# Tuning a minibinder against a bacterial SWIM-type domain protein

The target is a bacterial protein containing a SWIM-type domain, and the sequence used here may be just one domain of it.

Target sequence: MIEEHDALTIRCPQLGGEVPFRYCRTVNEGLPCRQVIICWEFRFAIRAFLNEHYSVDQIERALASPAKTRIQTIVELVEKARKSKNEEKR

The binder is an 87-residue miniprotein.

Starting design: SSGLSDSEKMKYLKTLKKLAKPLAKKAEDKGQIELAGAINLLAEEIDNPKDIDVTVKLAALIADLIEDYLPDDKDGKAWIAIVAIIS

Predicted structure:
């Protein structure tokens, strides 16, 4: 089940705070963060999880994604928080 | 535009940085991961801004989210007031 590890938390060095795995597996436009293996490999079988729930092409795209600038990341986080607020009002 | 100099804007932005850590923690505690991350990253941008006016605009976007997610927070109200001065 893809949600199996969603509630596990870790300190994200990119965001400077605690994030749930649900964030890490979806942050890259619905795909995992480019750093997801490095962050999680000592917490659970992340490579097996990726192979179970994602195609080889999806994994390759996620891990090869270009790094974003700090400003680009802030804009994306603001947009995601706005979307989450709008969904809460539904 | 505010009419303030870049030096005056940076003085206010450094005050926002002091508010950032407690606000990001409160957002994190409410499960607002994206807001907490945006606040923390803006605090880093304030240390070495690529563009002061862009930094002010980002602070204003975050102020709207603080109003929505942390409406009664004292530090949040201070952030919103500072953004009104420098925007």
């Amino acid at each position: 089940m893809i949600e199996e590890h969603d509630a596990l938390t870790i300190r994200c060095p990119q965001l400077g705070g605690e994030v749930p795995f649900r964030y890490c597996r979806t942050v890259n436009e619905g795909l995992p963060c480019r750093q997801v293996i490095i962050c999680w490999e000592f917490r659970f079988a992340i490579r097996a999880f990726l192979n179970e729930h994602y195609s080889v092409d999806q994994i390759e795209r996620a891990l090869a994604s270009p790094a974003k600038t700090r400003i680009q990341t802030i804009v994306e986080l603001v947009e995601k928080a706005r979307k989450s607020k709008n969904e809460e009002k539904r | 535009s505010s009419g303030l100099s870049d030096s005056e804007k940076m003085k206010y932005l450094k005050t926002l940085k002091k508010l950032a850590k407690p606000l990001a923690k409160k957002a994190e505690d409410k499960g607002q991961i994206e807001l907490a991350g945006a606040i923390n990253l803006l605090a880093e941008e304030i240390d070495n801004p690529k563009d002061i006016d862009v930094t002010v605009k980002l602070a204003a976007l975050i102020a709207d989210l603080i109003e929505d997610y942390l409406p009664d927070d004292k530090d949040g109200k201070a952030w919103i007031a500072i953004v009104a001065i420098i925007s």

The site has two parts. One is a helical stretch from Arg70 to Glu88, where greasy residues such as Ile71, Ile74, Leu77 and Val78 sit among arginines and lysines. The other runs from Arg11 to Tyr23, mostly through strand and loop. The binder meets them mainly with its second and third helices.

All structures and outcomes here are computed, with each mutation's effect inferred from a model of the interface and never measured. Each step mutates the binder, starting from the best design so far and being compared with it.

Step 1. Glu28→Met, Glu34→Ser and Lys50→Arg are predicted to diminish binding. The binder's Glu34 lay against target Leu77, Lys80 and Ala81, and the short serine no longer reaches Lys80. Met28 only grazes target Glu18, where glutamate had rested, while position 50 stays peripheral. Thinner coverage of both parts of the site may be the cost.

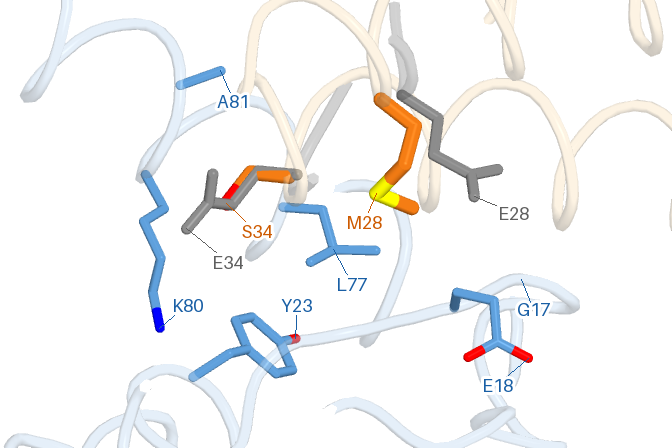
Glu34→Ser and Glu28→Met near target Glu18, Leu77, Lys80 and Ala81, with old side chains in gray, new ones in orange and target residues in blue. Each close-up shows one of several predicted models, with close polar atoms joined by dashes; a bond that most other predictions lack is treated as absent in the text.

Step 2. With Ala38→Asp and Leu41→Trp, predicted binding drops sharply. The binder can no longer be placed reliably, so there are no new contacts to read. Ala38 had touched target Leu77, and Leu41 had nestled against Arg70, Thr73 and Ile74. Either a charge beside the greasy surface or an oversized ring could plausibly spoil that fit.

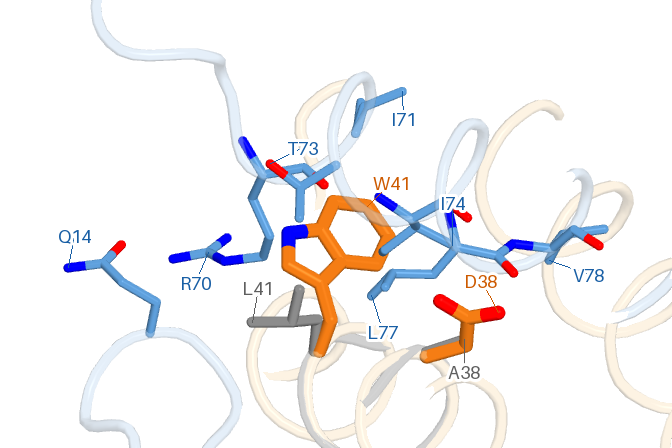
Leu41→Trp and Ala38→Asp, laid onto the earlier design's pose, near target Arg70, Thr73, Ile74 and Leu77.

Step 3. Glu34→Tyr and Glu45→Tyr together weaken predicted binding. Tyr34 adds contact with target Tyr23, but the binder's Ile33 loses touch with that residue and Val19. Tyr45 still lies against target Arg70 and Ile71, without the salt bridge glutamate made to Arg70. The rings seem a poor trade for what is lost.

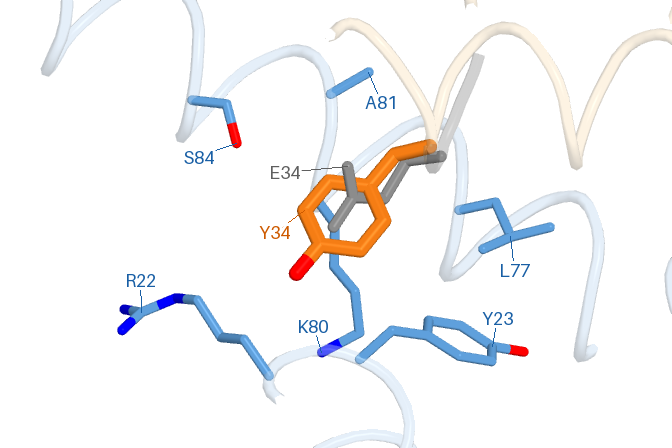
Glu34→Tyr among target Tyr23, Leu77, Lys80 and Ala81.

Step 4. Ile33→Gln, Glu34→Asp and Leu41→Ala are expected to diminish binding greatly. Ile33 covered target Val19, Pro20 and Tyr23, whereas polar glutamine finds no lasting partner. Ala41 gives up target Thr73, though it picks up Leu15, and Asp34 keeps its predecessor's neighbors. The binder's Asn40 also loses its hydrogen bond to the target's Leu15 backbone. Removing greasy bulk is a likely culprit.

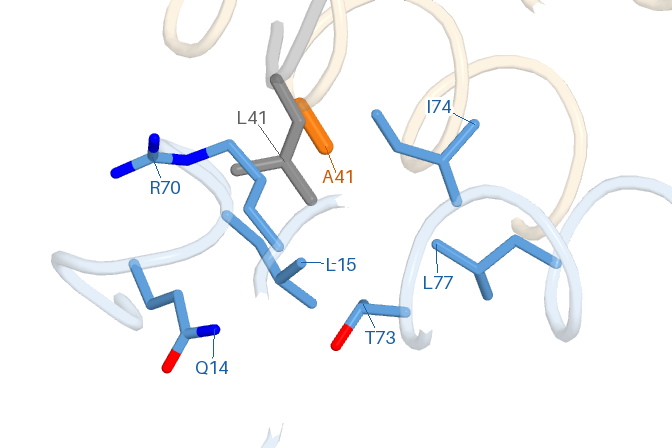
Leu41→Ala beside target Leu15, Arg70, Thr73 and Ile74.

Step 5. Pairing Glu45→Ser with Leu65→Arg lowers predicted binding. Serine forfeits the salt bridge to target Arg70 and the contact with Ile71. Arg65 covers target Val78, Ala81 and Arg82 as leucine did, but brings positive charge to an already basic helix. Both changes could make the charges less complementary.

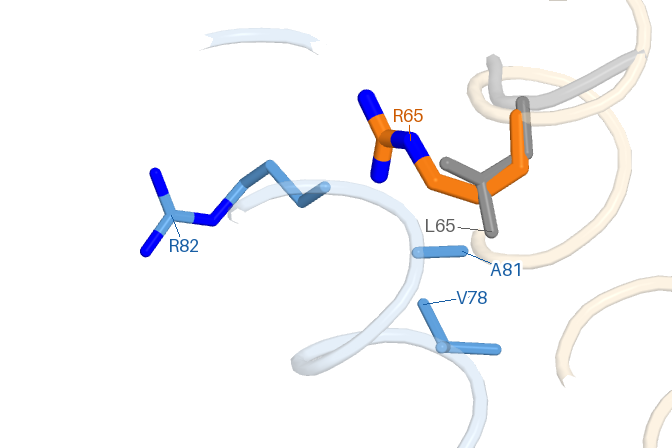
Leu65→Arg next to target Val78, Ala81 and Arg82.

Step 6. Leu35→Glu, Ala38→Pro and Glu45→Asn bring a large predicted loss of binding. Asn45 has no salt bridge to target Arg70, and Glu35, like leucine, merely skims Ala81. Pro38 touches target Val78 as well as Leu77, but proline tends to distort a helix. The binder's Glu34 gains a hydrogen bond to target Tyr23 and a salt bridge to Lys80, which are not enough to compensate.

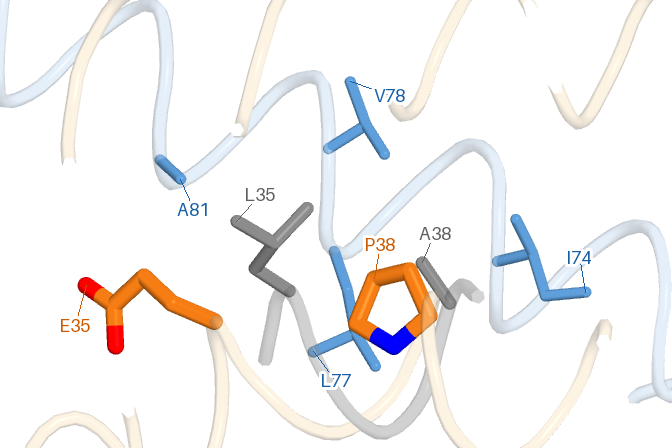
Ala38→Pro and Leu35→Glu facing target Leu77, Val78 and Ala81.

Step 7. Glu34→Asn, Asn48→Asp and Leu61→Glu are predicted to boost binding, and this becomes the best design so far. Asn34 keeps its contacts with target Leu77, Lys80 and Ala81 while hydrogen bonding to Tyr23. Glu61 turns a glancing contact with target Arg82 into a salt bridge, and Asp48 brushes Arg70. Each suits its polar surroundings, though the credit cannot be divided among them.

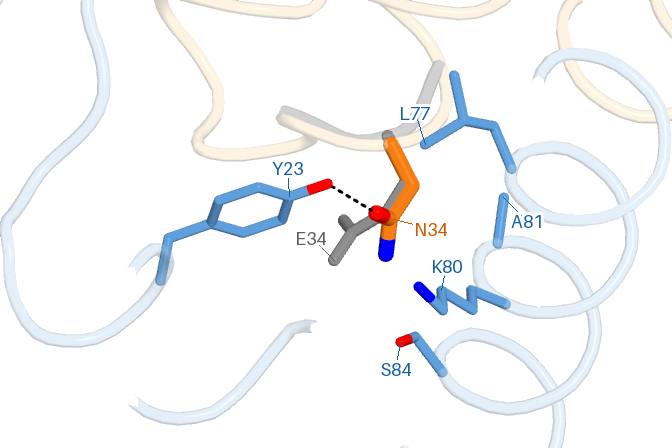
Glu34→Asn with target Tyr23, Leu77, Lys80 and Ala81.

Step 8. Predicted binding falls steeply with Asn34→His, Glu61→Phe and Leu65→Gln. His34 touches target Tyr23 without the hydrogen bond, and Phe61 exchanges the Arg82 salt bridge for contact with Val78. Gln65 leaves target Val78 and hydrogen bonds to the Arg82 backbone. Losing the newly gained polar links may contribute.

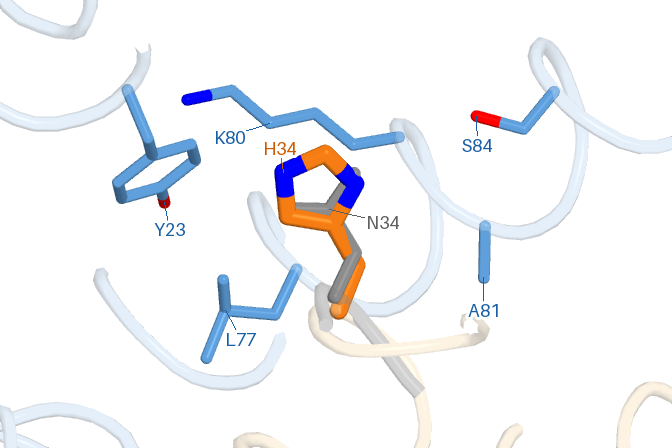
Asn34→His near target Tyr23, Leu77, Lys80 and Ala81.

Step 9. Leu58→Ile and Glu61→Asp leave predicted binding about the same, so the step 7 design stays. Isoleucine covers target Ile71 and Ile74 as leucine did, and aspartate preserves the salt bridge to Arg82. Both swaps conserve the chemistry, which probably explains the tolerance.

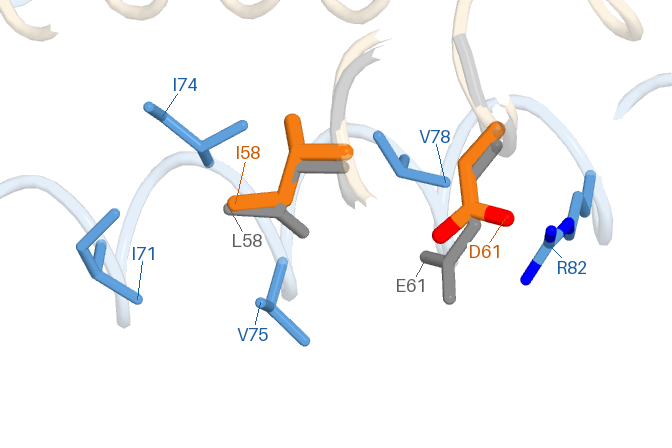
Leu58→Ile and Glu61→Asp along target Ile71, Ile74 and Arg82.

Step 10. The combination of Glu28→Lys, Leu41→Met and Glu45→Asp is predicted to diminish binding. Lys28 makes only slight contact with target Glu18, despite their opposite charges. Met41 retains leucine's partners and adds target Gln14. Asp45 keeps the salt bridge to target Arg70 but falls short of Ile71, hinting that glutamate's length matters along with its charge.

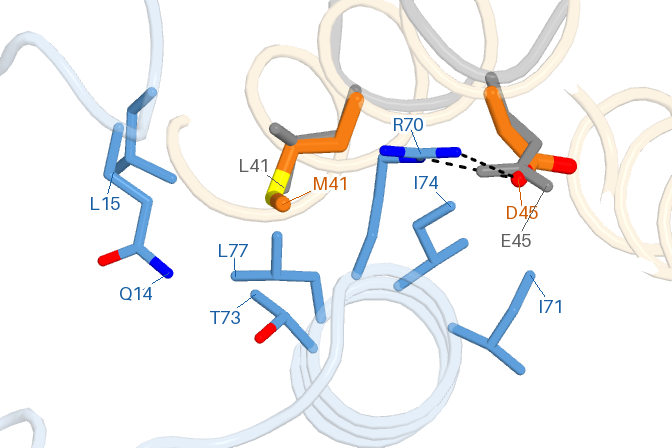
Leu41→Met and Glu45→Asp by target Gln14, Arg70, Ile71, Thr73 and Ile74.

Step 11. Gln32→Ala with Ile33→Pro reduces predicted binding. Gln32 had only skimmed target Glu88, so alanine gives up little, but proline abandons the whole Val19, Pro20 and Tyr23 patch. The hydrogen bonds from binder Asn34 and Asn40 vanish too, suggesting that Ile33 helps seat its helix against the target.

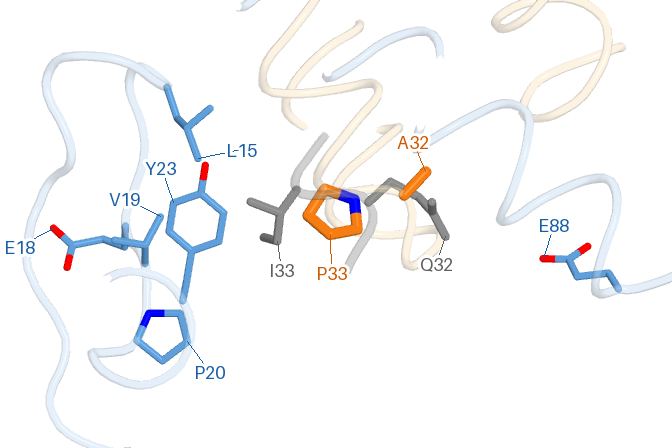
Ile33→Pro and Gln32→Ala with target Val19, Pro20, Tyr23 and Glu88.

Step 12. Glu28→Gln, Gln32→Glu and Asn34→His are expected to weaken binding. Gln28 hydrogen bonds to the backbone of target Glu18, but Glu32 puts a negative charge near Glu88. Histidine again fails to reproduce asparagine's hydrogen bond to target Tyr23. The repulsion and the missing bond may outweigh the gain.

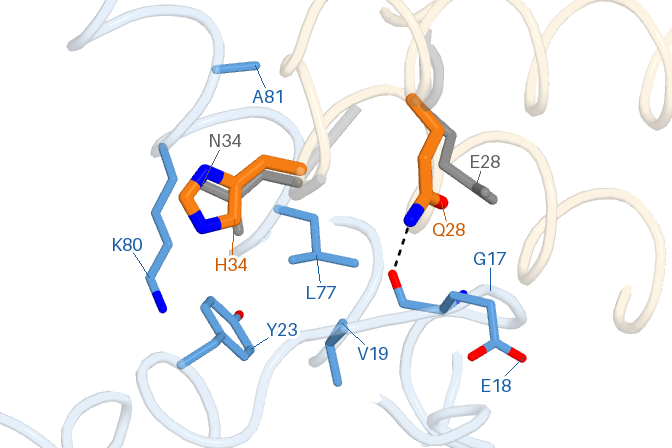
Asn34→His and Glu28→Gln near target Glu18, Tyr23, Leu77 and Lys80.

Step 13. Predicted binding declines with Gln32→Arg and Leu58→Trp. Arg32 forms a salt bridge with target Glu88, which looks favorable. Trp58, however, leaves target Ile71 and spreads over Ile74, Val75 and Val78, while binder Glu45 sits less closely against Arg70. The large ring may be nudging the helices out of their fit.

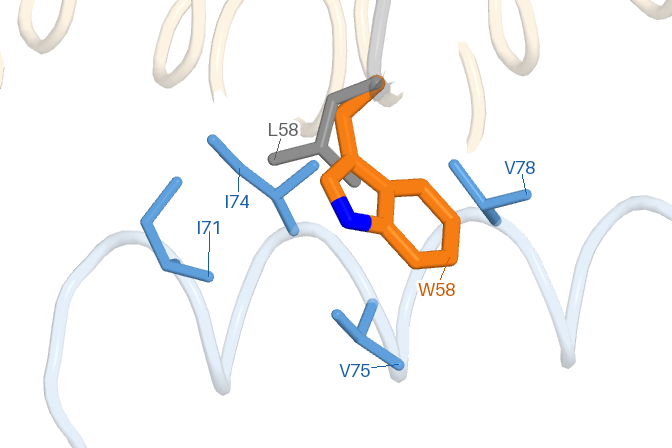
Leu58→Trp against target Ile71, Ile74, Val75 and Val78.

Step 14. Glu44→Arg, Asp48→Asn and Leu58→Ala make little difference to predicted binding and are not kept. Arg44 gives up the salt bridge to target Arg70 but still lies against it, and reaches the backbone of Pro13 and Gln14 with hydrogen bonds. Asn48 drifts from the target, and Ala58 loses Ile71 and most of its hold on Ile74. Gains and losses may be cancelling.

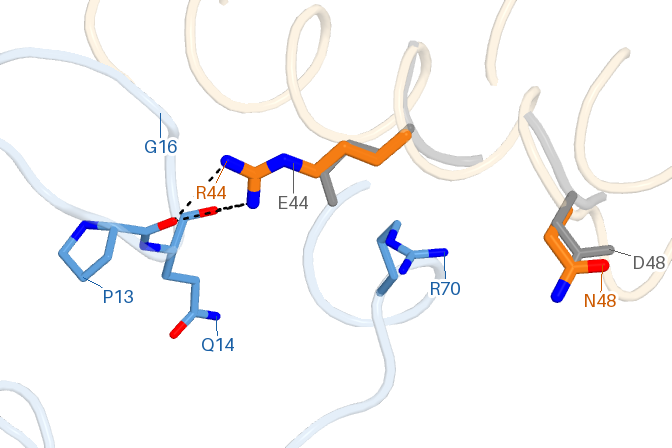
Glu44→Arg and Asp48→Asn near target Pro13, Gln14 and Arg70.

Step 15. Gly37→Leu and Asp48→Glu are predicted to diminish binding severely. Glycine sat lightly by target Leu15 and Leu77, while leucine presses against Val19 and Leu77. Binder Ile33 loses target Pro20 and Tyr23, and Asn34 loses its hydrogen bond, as though the added bulk props the surfaces apart. Glu48 loses what was only a faint contact with target Arg70.

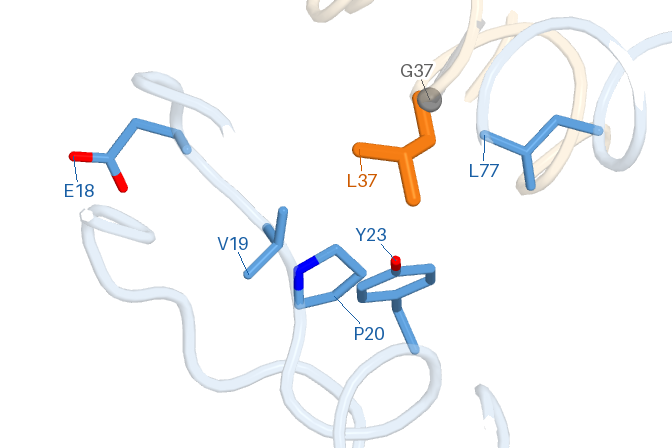
Gly37→Leu, with the old binder laid onto the new pose, near target Val19, Pro20, Tyr23 and Leu77.

Step 16. Predicted binding holds roughly level with Glu61→Met, Leu65→Gln and Tyr69→Phe, and the step 7 design remains. Met61 trades the salt bridge to target Arg82 for greasy contact with Val75 and Val78, while Gln65 leaves Val78 and bonds to the Arg82 backbone. Phe69 still rests on target Ala81 and Lys85 without tyrosine's hydrogen bonds. This region apparently accepts different mixes of polar and greasy contact.

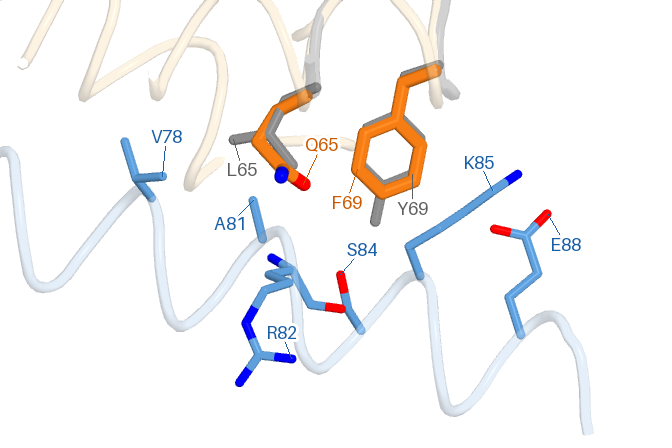
Tyr69→Phe and Leu65→Gln beside target Val78, Ala81, Arg82 and Lys85.

Step 17. Glu28→Asp and Ile33→Val diminish predicted binding. Each side chain is just one carbon smaller, yet Asp28 loses target Glu18 and Val33 loses Val19, Pro20 and Tyr23. As in step 11, the hydrogen bonds from binder Asn34 and Asn40 go too. Reach seems to matter on this side of the site.

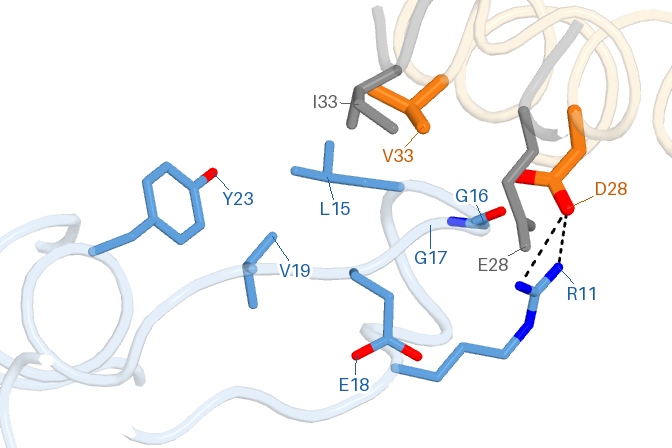
Ile33→Val and Glu28→Asp opposite target Glu18, Val19 and Tyr23.

Step 18. Leu42→Phe and Leu65→Gln have no clear effect on predicted binding and are set aside. Phe42 loosens leucine's contact with target Ile74, and Gln65 again swaps Val78 for the Arg82 backbone. With Gln65 tolerated here and in step 16, the loss in step 8 more likely involved His34 or Phe61.

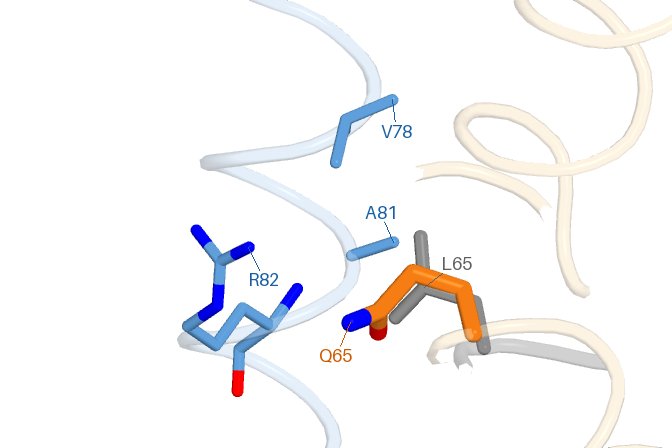
Leu65→Gln alongside target Val78, Ala81 and Arg82.

Step 19. Leu42→Val and Glu44→Arg are predicted to boost binding, and both are kept. Val42 has less contact with target Ile74 than leucine had. Arg44 again hydrogen bonds to the target's Pro13 and Gln14 backbone, where carbonyl oxygens suit its donor groups. Those bonds may outweigh both the lost Arg70 salt bridge and the nearby positive charge of target Arg11. Unlike in step 14, binder Leu58 and Asp48 are intact, though Val42 may also contribute.

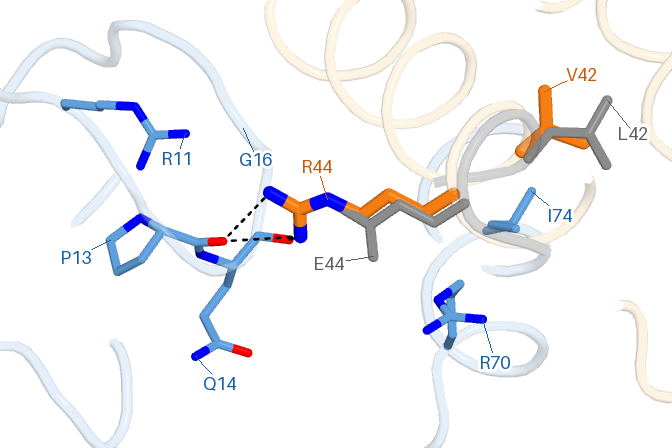
Glu44→Arg and Leu42→Val with target Arg11, Pro13, Gln14, Arg70 and Ile74.

The step 19 design is the best overall, with a confidently modelled interface and much stronger predicted binding than the start. It carries Glu34→Asn, Leu42→Val, Glu44→Arg, Asn48→Asp and Leu61→Glu.

Final design: SSGLSDSEKMKYLKTLKKLAKPLAKKAEDKGQINLAGAINLVAREIDDPKDIDVTVKLAAEIADLIEDYLPDDKDGKAWIAIVAIIS

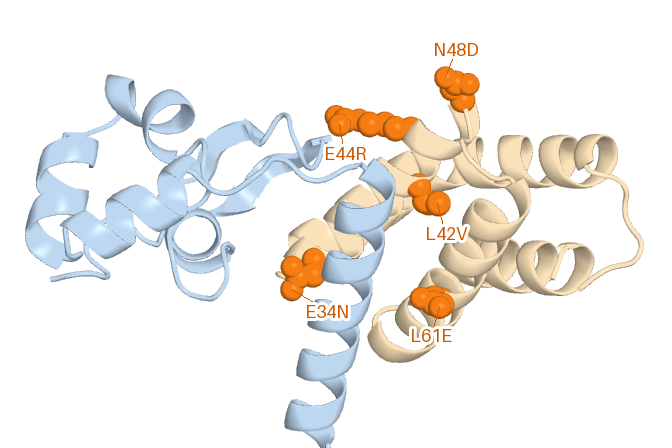
The whole final complex, with the target in pale blue, the binder in pale orange and side chains that differ from the start as orange spheres.

## What this target wants

The predictions favor a binder that holds both parts of the site, although mutations always came in groups, so single-position preferences are inferences. On the strand and loop side, they favor binder Ile33 over target Val19, Pro20 and Tyr23, with Glu28 reaching Glu18. Hydrogen bonds complete that side: binder Asn34 to target Tyr23, Asn40 to the Leu15 and Gly16 backbone, and Arg44 to the Pro13 and Gln14 backbone.

Along the target helix, they favor medium-sized greasy side chains, with binder Leu41 and Leu58 against Ile74 and Val54 against Ile71. Binder Glu45 supplies both the charge for target Arg70 and the length for Ile71. Positions 61, 65 and 69 line the rest of that helix and look more forgiving, with acid or methionine, leucine or glutamine, and either tyrosine or phenylalanine tolerated, respectively, in the combinations tried.

The predictions argue against bulk at binder Gly37, charge or proline at Ala38, tryptophan at 41 or 58, histidine at 34, and shrinking Ile33 or Glu45. An added contact seems to be worth little when it displaces its neighbors.